# Fitting a minibinder to a class I fumarate hydratase

The starting design is a 69-residue minibinder that lays its first and third helices against the target, aerobic class I fumarate hydratase from Bacillota.

Starting design: GVVFSSDDSDYYRMFYNFAESNVSNPDDFSMSPDGINVPDSEIESWSPEDRREFRVFRRVFRRWARRRR

Target: MDYRLCVPVPQSDLAMLRAGDVVRLSGTIYTARDAAHARFAALLQNGEPLPVPKGACIYYAGPCPAAPGEVIGPCGPTTSKRMDAYTPALIDYGIRQLIGKGARAAAVNEAMRGRAVHFSATGGAGMLYASRITQCELVAFEDLGAEAVYRLTVEEFPVVVSFDLAGRDIYQRG

Predicted structure:
Amino acid sequence: MDYRLCVPVPQSDLAMLRAGDVVRLSGTIYTARDAAHARFAALLQNGEPLPVPKGACIYYAGPCPAAPGEVIGPCGPTTSKRMDAYTPALIDYGIRQLIGKGARAAAVNEAMRGRAVHFSATGGAGMLYASRITQCELVAFEDLGAEAVYRLTVEEFPVVVSFDLAGRDIYQRG
Amino acid sequence: GVVFSSDDSDYYRMFYNFAESNVSNPDDFSMSPDGINVPDSEIESWSPEDRREFRVFRRVFRRWARRRR
Repeated sequence: MDYRLCVPVPQSDLAMLRAGDVVRLSGTIYTARDAAHARFAALLQNGEPLPVPKGACIYYAGPCPAAPGEVIGPCGPTTSKRMDAYTPALIDYGIRQLIGKGARAAAVNEAMRGRAVHFSATGGAGMLYASRITQCELVAFEDLGAEAVYRLTVEEFPVVVSFDLAGRDIYQRG
Repeated sequence: GVVFSSDDSDYYRMFYNFAESNVSNPDDFSMSPDGINVPDSEIESWSPEDRREFRVFRRVFRRWARRRR
């Protein structure tokens, strides 16, 4: 299937998705990669609020600096499995959409089943993705530079469903 | 072949950029509605992870392109 969806995506719309579907996302996503996830883990351990809301979509990326007059530089995905250790706690917190690349560990897939969808963005497409980002706002962890948490407004951001709510996984054969 | 509309160009660009970034020589791959074609010798040189990612996305592209017929 081929969908245009608002992001954050309501659970009822997530339930329609099947692994292998293509989706264009429009709305709000948050960037976070390795260092930001370590900070999320510390905040959760201390009972402190996260700088991303419940229900949010996290995009595993560290944007390149914008050239003058541009909203953002190239913004391609990093490998999702680098965040595997952190992801179950973030799903418990309320994260429901994840964008990255590559397969996840079995423990992460188990945590996502029935709760969250993983979308795969493609490597090499950072300029395409940057072209779909209409706003970029620093939200947290400014000292992390490119790995800070940014809130992105996206329009027609193209991704593939790689793990659906039923537990179908494009990285595993049937 | 399949004629891609302007509405379909986003996914074509996504898959094209993916394929181009995986090959050592961009002149060695070709892409059409029928699939993404890369020499076996190129694919055999990749890591297991890269080979799996490429095969998965080649399959997704082919299915997507067929639906545009």

On binder helix 1, Asp10 forms salt bridges with target Arg24 and Arg132, Tyr11 lies over target Val22 to Arg24, and Met14 and Phe18 meet target Thr122. On helix 3, Glu53 and Val56 touch target Tyr171, while Phe57 and Val60 cover target Val160.

All structures and binding outcomes here are computed predictions, not measurements. Each trial alters the best design so far and is compared with it. Residues belong to the binder unless marked as the target's.

## Trial 1: Y11V, R13I, R55E

Will the target be bound less tightly after Y11V, R13I and R55E?

Result: No, about equally tightly in the prediction, and the changes are not kept. Val11 retains target Val22 but gives up tyrosine's hydrogen bonds and broader packing. Ile13 removes a positive charge near target Arg132, and Glu49 gains a salt bridge with target Lys81, which may compensate. Position 55 has no lasting contact either way.

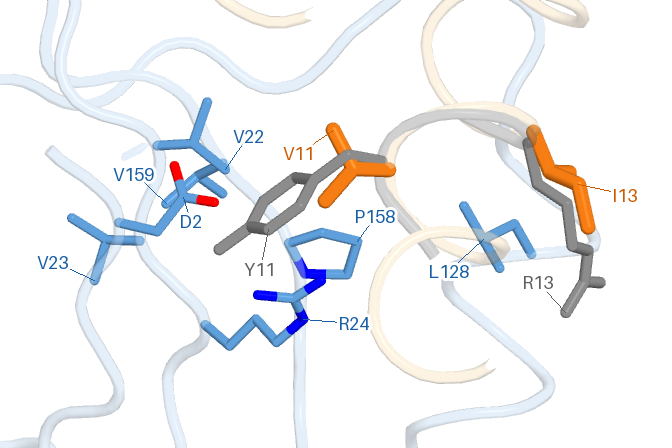
Y11V and R13I, with old side chains gray, new ones orange, and target residues including Val22, Arg24 and Leu128 blue. These views use one predicted model apiece and draw its polar contacts as dashes; a bond that most other predictions lack is treated as absent in the text.

## Trial 2: R52I

Does R52I bring about stronger binding than the best design so far?

Result: No, predicted binding weakens, so Arg52 stays. This helix 3 arginine only grazes target Ala103 and Tyr171, and isoleucine grazes just the latter. That small difference explains little, though contacts also lapse on helix 1, including Ser21's hydrogen bond to target Gly123.

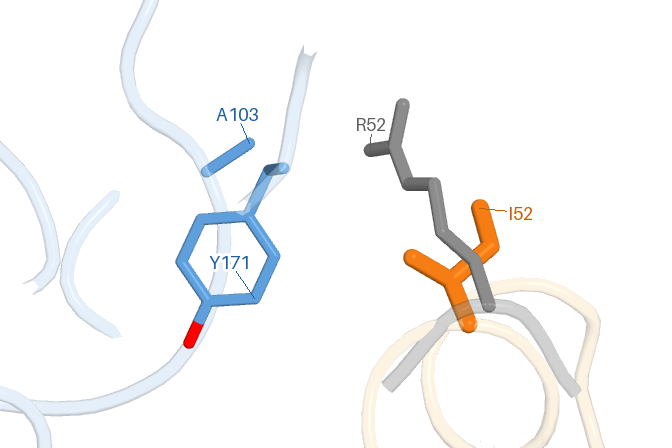
R52I beside target Ala103 and Tyr171.

## Trial 3: S21E

Does binding survive S21E intact?

Result: No, it is predicted to weaken, and the change is dropped. Serine's hydroxyl bonds to the backbone of target Gly123, whereas glutamate merely rests against target Gly124. A long, charged side chain probably fits this glycine-rich loop less well.

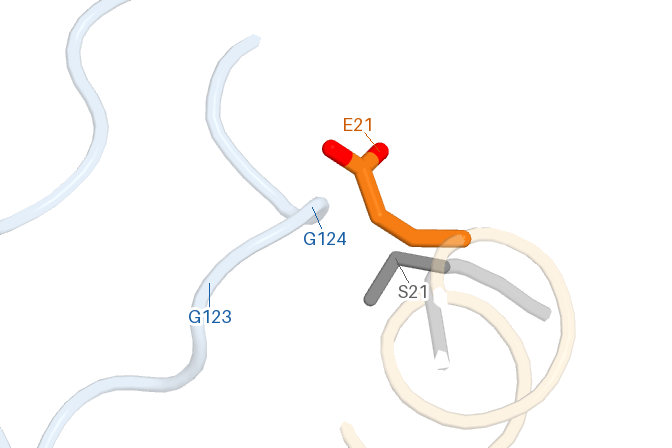
S21E beside target Gly123 and Gly124.

## Trial 4: D7N, D10N, F57Y

Will the target be held less tightly after D7N, D10N and F57Y?

Result: Yes, predicted binding is far weaker, and none is kept. The variant cannot be placed reliably, so its contacts are unknown. The asparagines remove charges that pair with target Arg4, Arg24 and Arg132, while tyrosine adds a hydroxyl where Phe57 meets target Ser120, Thr122 and Val160. Any of these could contribute.

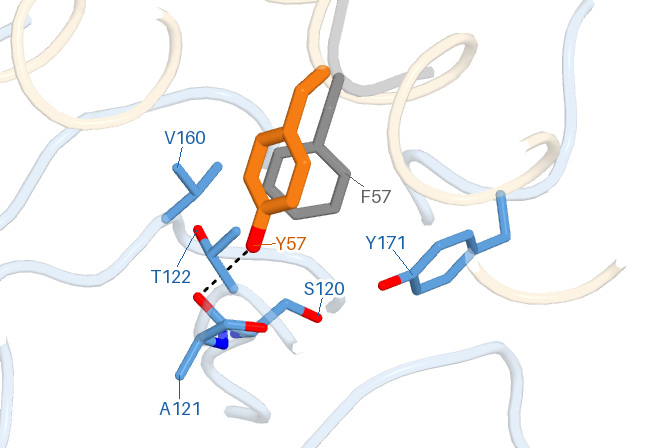
F57Y among target Ser120, Thr122, Val160 and Tyr171.

## Trial 5: R13D, M14F, N17Q

Do R13D, M14F and N17Q produce stronger binding?

Result: No, modelled binding weakens, and the set is discarded. Phe14 reaches beyond methionine's contacts to target Ala121, Tyr129 and Val160, and Gln17 keeps target Ala125. However, Asp13 largely leaves target Leu128, and Tyr11 loses target Asp2. The rigid ring may gain its packing at its neighbours' expense.

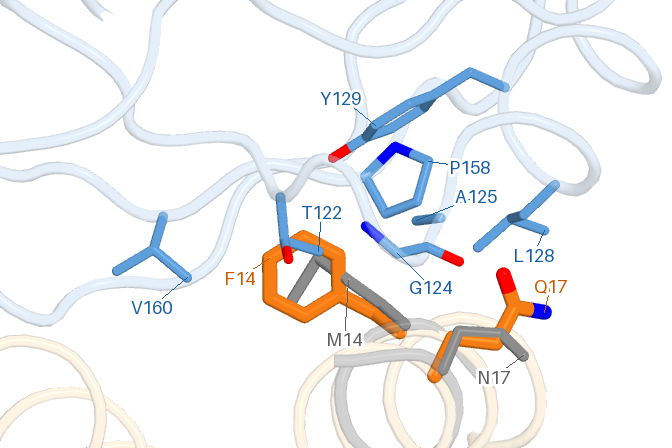
M14F and N17Q near target Thr122, Ala125, Tyr129 and Pro158.

## Trial 6: Y11W, N17H, E53S

Does binding come through Y11W, N17H and E53S intact?

Result: No, it weakens in the model, so the starting design stands. Trp11 still covers target Val22, Arg24 and Pro158 but lacks tyrosine's hydrogen bonds, and the short Ser53 hardly reaches target Tyr171. A new bond from His17 to the backbone of target Gly124 apparently does not make up the difference.

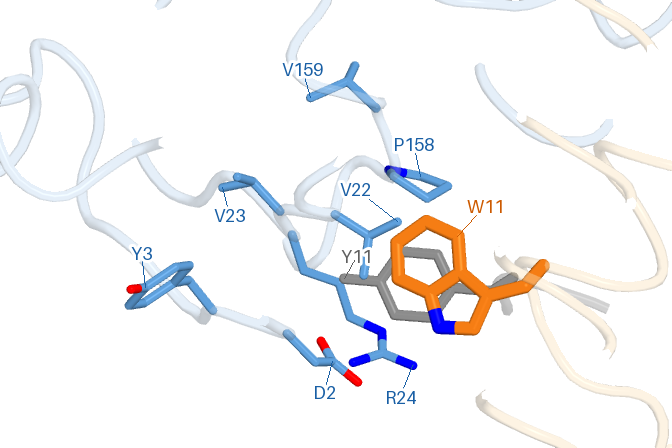
Y11W near target Asp2, Val22, Arg24 and Pro158.

## Trial 7: E53Q

Will the target be bound less tightly after E53Q?

Result: Yes, far less tightly by prediction, and Glu53 stays. Glutamate packs against and hydrogen-bonds to target Tyr171, whereas glutamine bonds to the backbone of target Ala121. Farther away, Asp7 loses its salt bridge with target Arg4. Since the two side chains are similar in size, the negative charge is probably what matters.

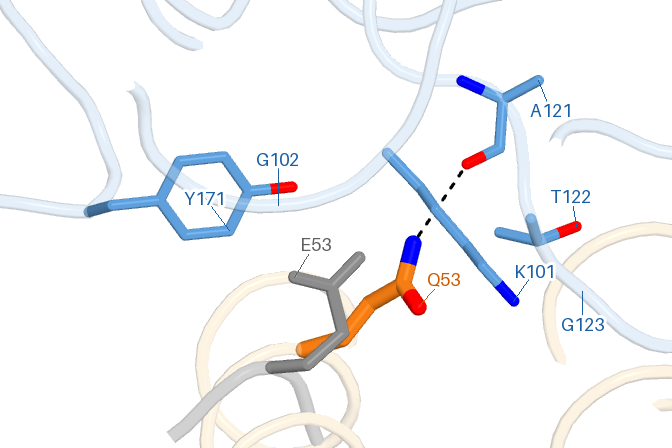
E53Q among target Lys101, Ala121 and Tyr171.

## Trial 8: Y11V, F18M, R52I

Do Y11V, F18M and R52I bring about stronger binding?

Result: Yes, stronger binding is predicted, and this becomes the best design so far. Val11 keeps only target Val22, and Trp64 takes over from tyrosine in hydrogen-bonding to target Asp2. Flexible Met18 replaces the ring against target Thr122, Ile52 skims target Tyr171, and Ser21 loses its backbone bond.

F18M is the only change not tried earlier, but it is not isolated here. Because R52I alone does worse, the gain may depend on the combination.

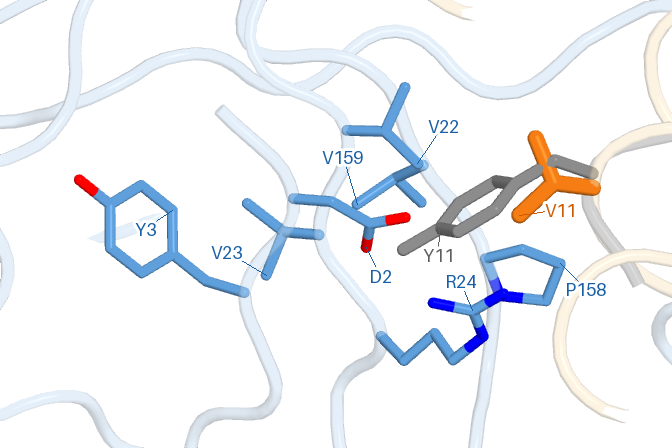
Y11V near target Asp2, Val22, Arg24 and Pro158.

## Trial 9: R67E

Does binding survive R67E intact?

Result: Yes, predicted binding is about level, and the change is not adopted. Arg67, late in helix 3, brushes target Met1 and Asp21, while glutamate bonds to the backbone of target Met1. A bond to a potentially mobile chain end may be worth little.

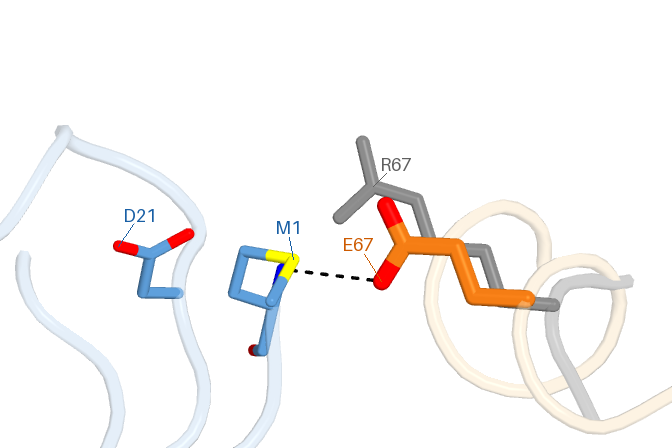
R67E beside target Met1 and Asp21.

## Trial 10: R55E

Will the target be held less tightly after R55E?

Result: No, about equally tightly in the model, and Arg55 remains. Neither side chain makes lasting contact with the target, which probably explains why this helix 3 position tolerates a charge reversal.

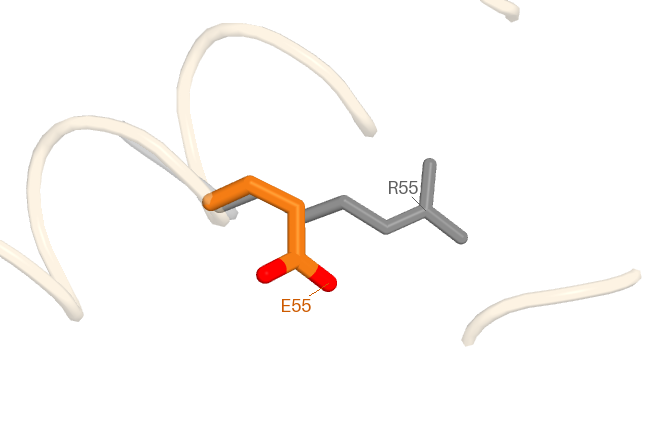
R55E, with no target residue near enough to draw.

## Trial 11: D8W, V11D, M14L

Do D8W, V11D and M14L give stronger binding than the best design so far?

Result: No, computed binding falls sharply, and all are dropped. No dependable arrangement emerges to show why. Trp8 removes a like charge near target Asp2 but adds bulk, Asp11 puts a charge where valine meets target Val22, and branched Leu14 may fit target Thr122 and Pro158 less well than methionine.

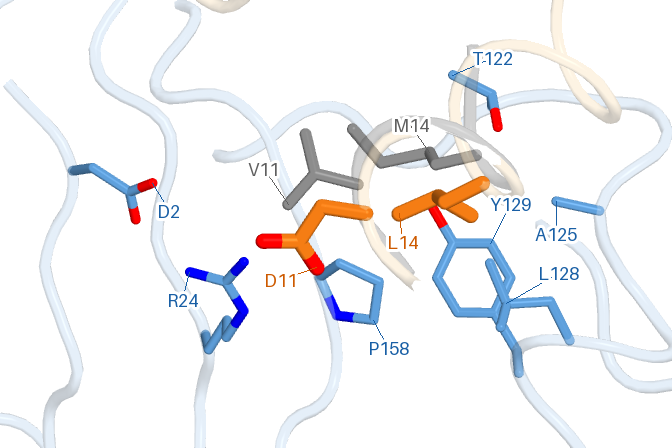
M14L and V11D, laid onto the earlier design's pose, near target Asp2, Arg24, Thr122 and Pro158.

## Trial 12: D10W, V11L, W64Y

Does binding withstand D10W, V11L and W64Y?

Result: No, it is predicted to weaken greatly, and the set is rejected. The binder's placement is uncertain, but tryptophan cannot reproduce Asp10's salt bridges with target Arg24 and Arg132. The other changes both reshape the packing around target Val22, so the cause may be shared.

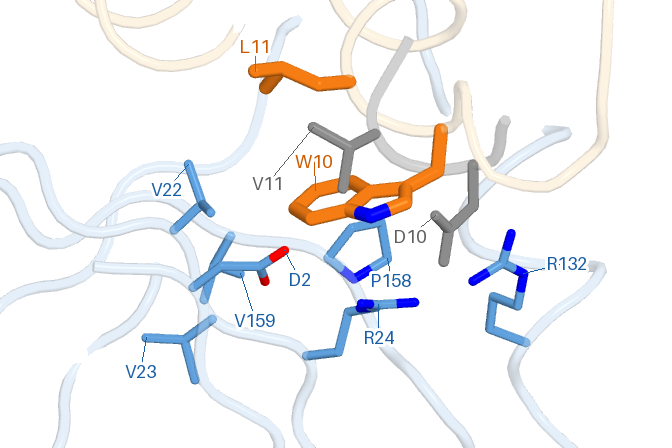
D10W and V11L near target Val22, Arg24 and Arg132.

## Trial 13: D10E, V11T, V60M

Will the target be bound less tightly after D10E, V11T and V60M?

Result: Yes, much less tightly by prediction, and nothing carries forward. The complex is too uncertain to reveal new contacts. Glu10 keeps the charge but extends it farther, Thr11 adds polarity where valine meets target Val22, and Met60 may crowd target Val160. Preserving the charge at position 10 is not enough in this combination.

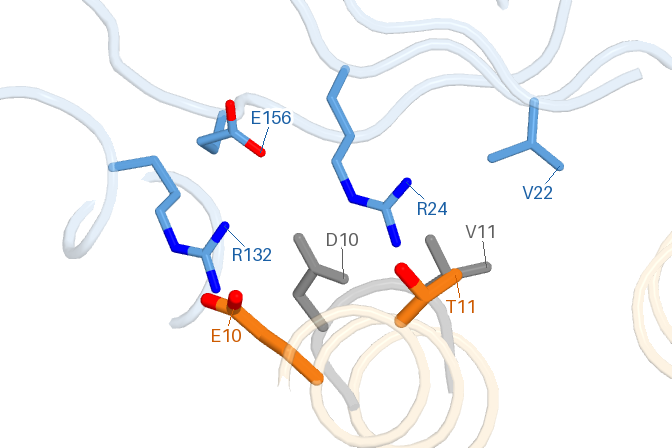
D10E and V11T, laid onto the earlier design's pose, near target Val22, Arg24, Arg132 and Glu156.

## Trial 14: D7E

Does D7E bring about stronger binding?

Result: No, predicted binding roughly matches the best design so far, which keeps Asp7. In this loop, glutamate loses the salt bridge with target Arg4 but preserves the backbone hydrogen bond to target Arg24. The bridge therefore seems dispensable.

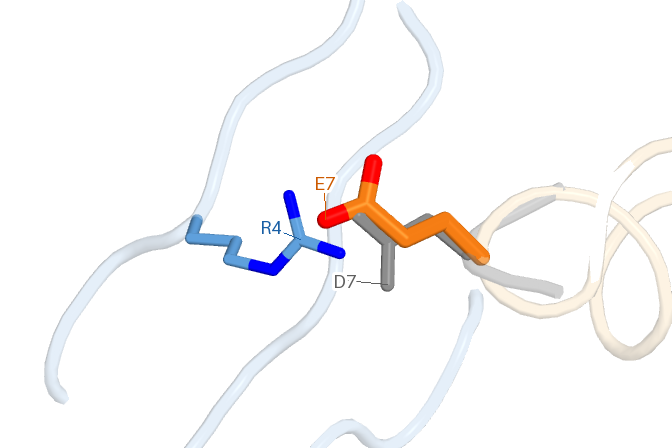
D7E beside target Arg4.

## Trial 15: D7E, R13Q, R68M

Does binding survive D7E, R13Q and R68M intact?

Result: Yes, essentially intact in the model, though the changes are not retained. Here Glu7 holds the bridge with target Arg4. Gln13 sheds a positive charge near target Arg132 along with most contact with target Leu128, and Met68 gives up a salt bridge with target Asp2. These effects may be minor or may cancel.

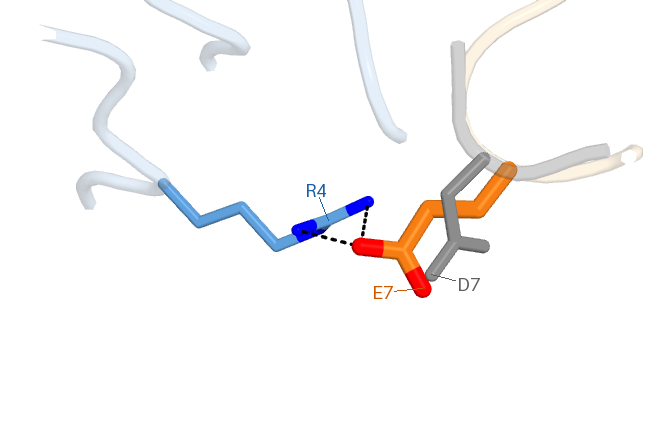
D7E next to target Arg4.

## Trial 16: V56A

Will the target be held less tightly after V56A?

Result: No, more tightly by prediction, making this the best design so far. Alanine touches target Ile170 and Tyr171 as valine does. Across the interface, Met14 gains target Val159, Asn17 gains target Gly124, and Ser21 recovers its bond to target Gly123, although Glu53 loses its hydrogen bond to target Tyr171. The smaller side chain plausibly lets both helices settle closer.

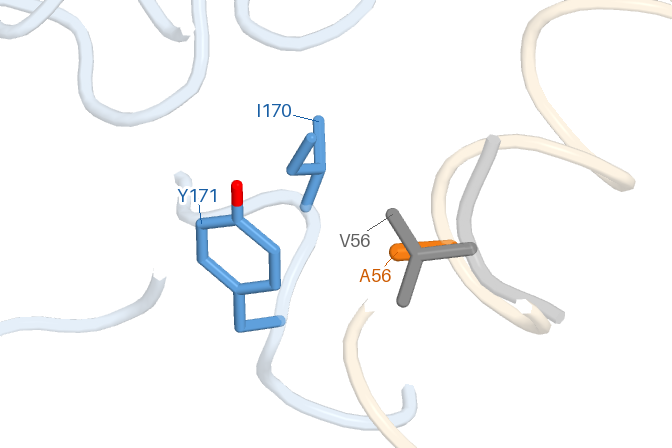
V56A beside target Ile170 and Tyr171.

## Trial 17: D7E, D10P, S21E

Do D7E, D10P and S21E produce stronger binding?

Result: No, predicted binding is far weaker, and the changes are discarded. The model gives no trustworthy placement. Proline removes the charge facing target Arg24 and Arg132 and may distort helix 1. In earlier designs D7E alone is neutral and S21E alone is harmful, so proline need not account for the whole loss.

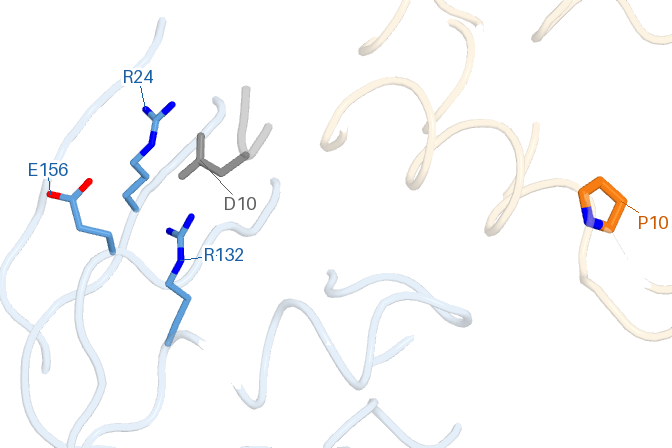
D10P, laid onto the earlier design's pose, near target Arg24, Arg132 and Glu156.

## What this target wants from a binder

The best design overall carries Y11V, F18M, R52I and V56A. Its interface is modelled with confidence, and it is predicted to bind far better than the start.

Final design: GVVFSSDDSDVYRMFYNMAESNVSNPDDFSMSPDGINVPDSEIESWSPEDRIEFRAFRRVFRRWARRRR

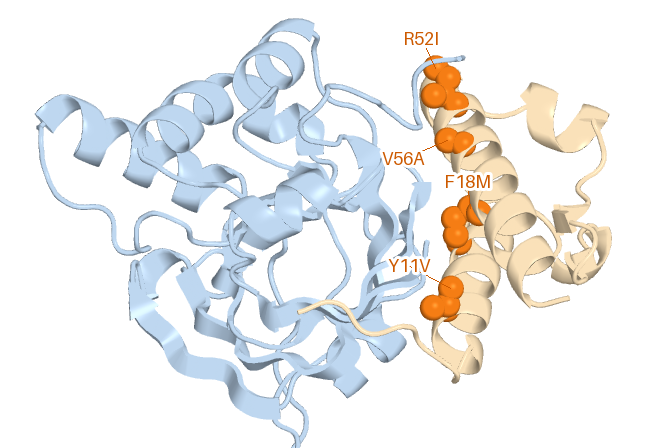
The final complex, with the target pale blue, the binder pale orange and side chains that differ from the start as orange spheres.

The predictions favor acidic side chains facing the target's basic ones. Glu53 has the clearest support and, in the final complex, forms a salt bridge with target Lys101. Asp10 pairs with target Arg24 and Arg132, and every variant replacing it fares far worse, although each also carries other changes.

They also favor small side chains at two positions: alanine at 56 against target Ile170 and Tyr171, and hydrogen-bonding serine at 21 beside target Gly123. Nonpolar packing comes from Val11 and Trp64 on target Val22, Met14 and Met18 on target Thr122, Phe57 and Val60 on target Val160, and Ile52 on target Tyr171.

Positions 7, 55 and 67 accept glutamate without clear gain. The predictions argue against neutralizing Glu53 or placing glutamate at 21 and, less certainly, against replacing Asp10, putting a small polar residue at 11, or enlarging the side chains at 14, 57 and 60.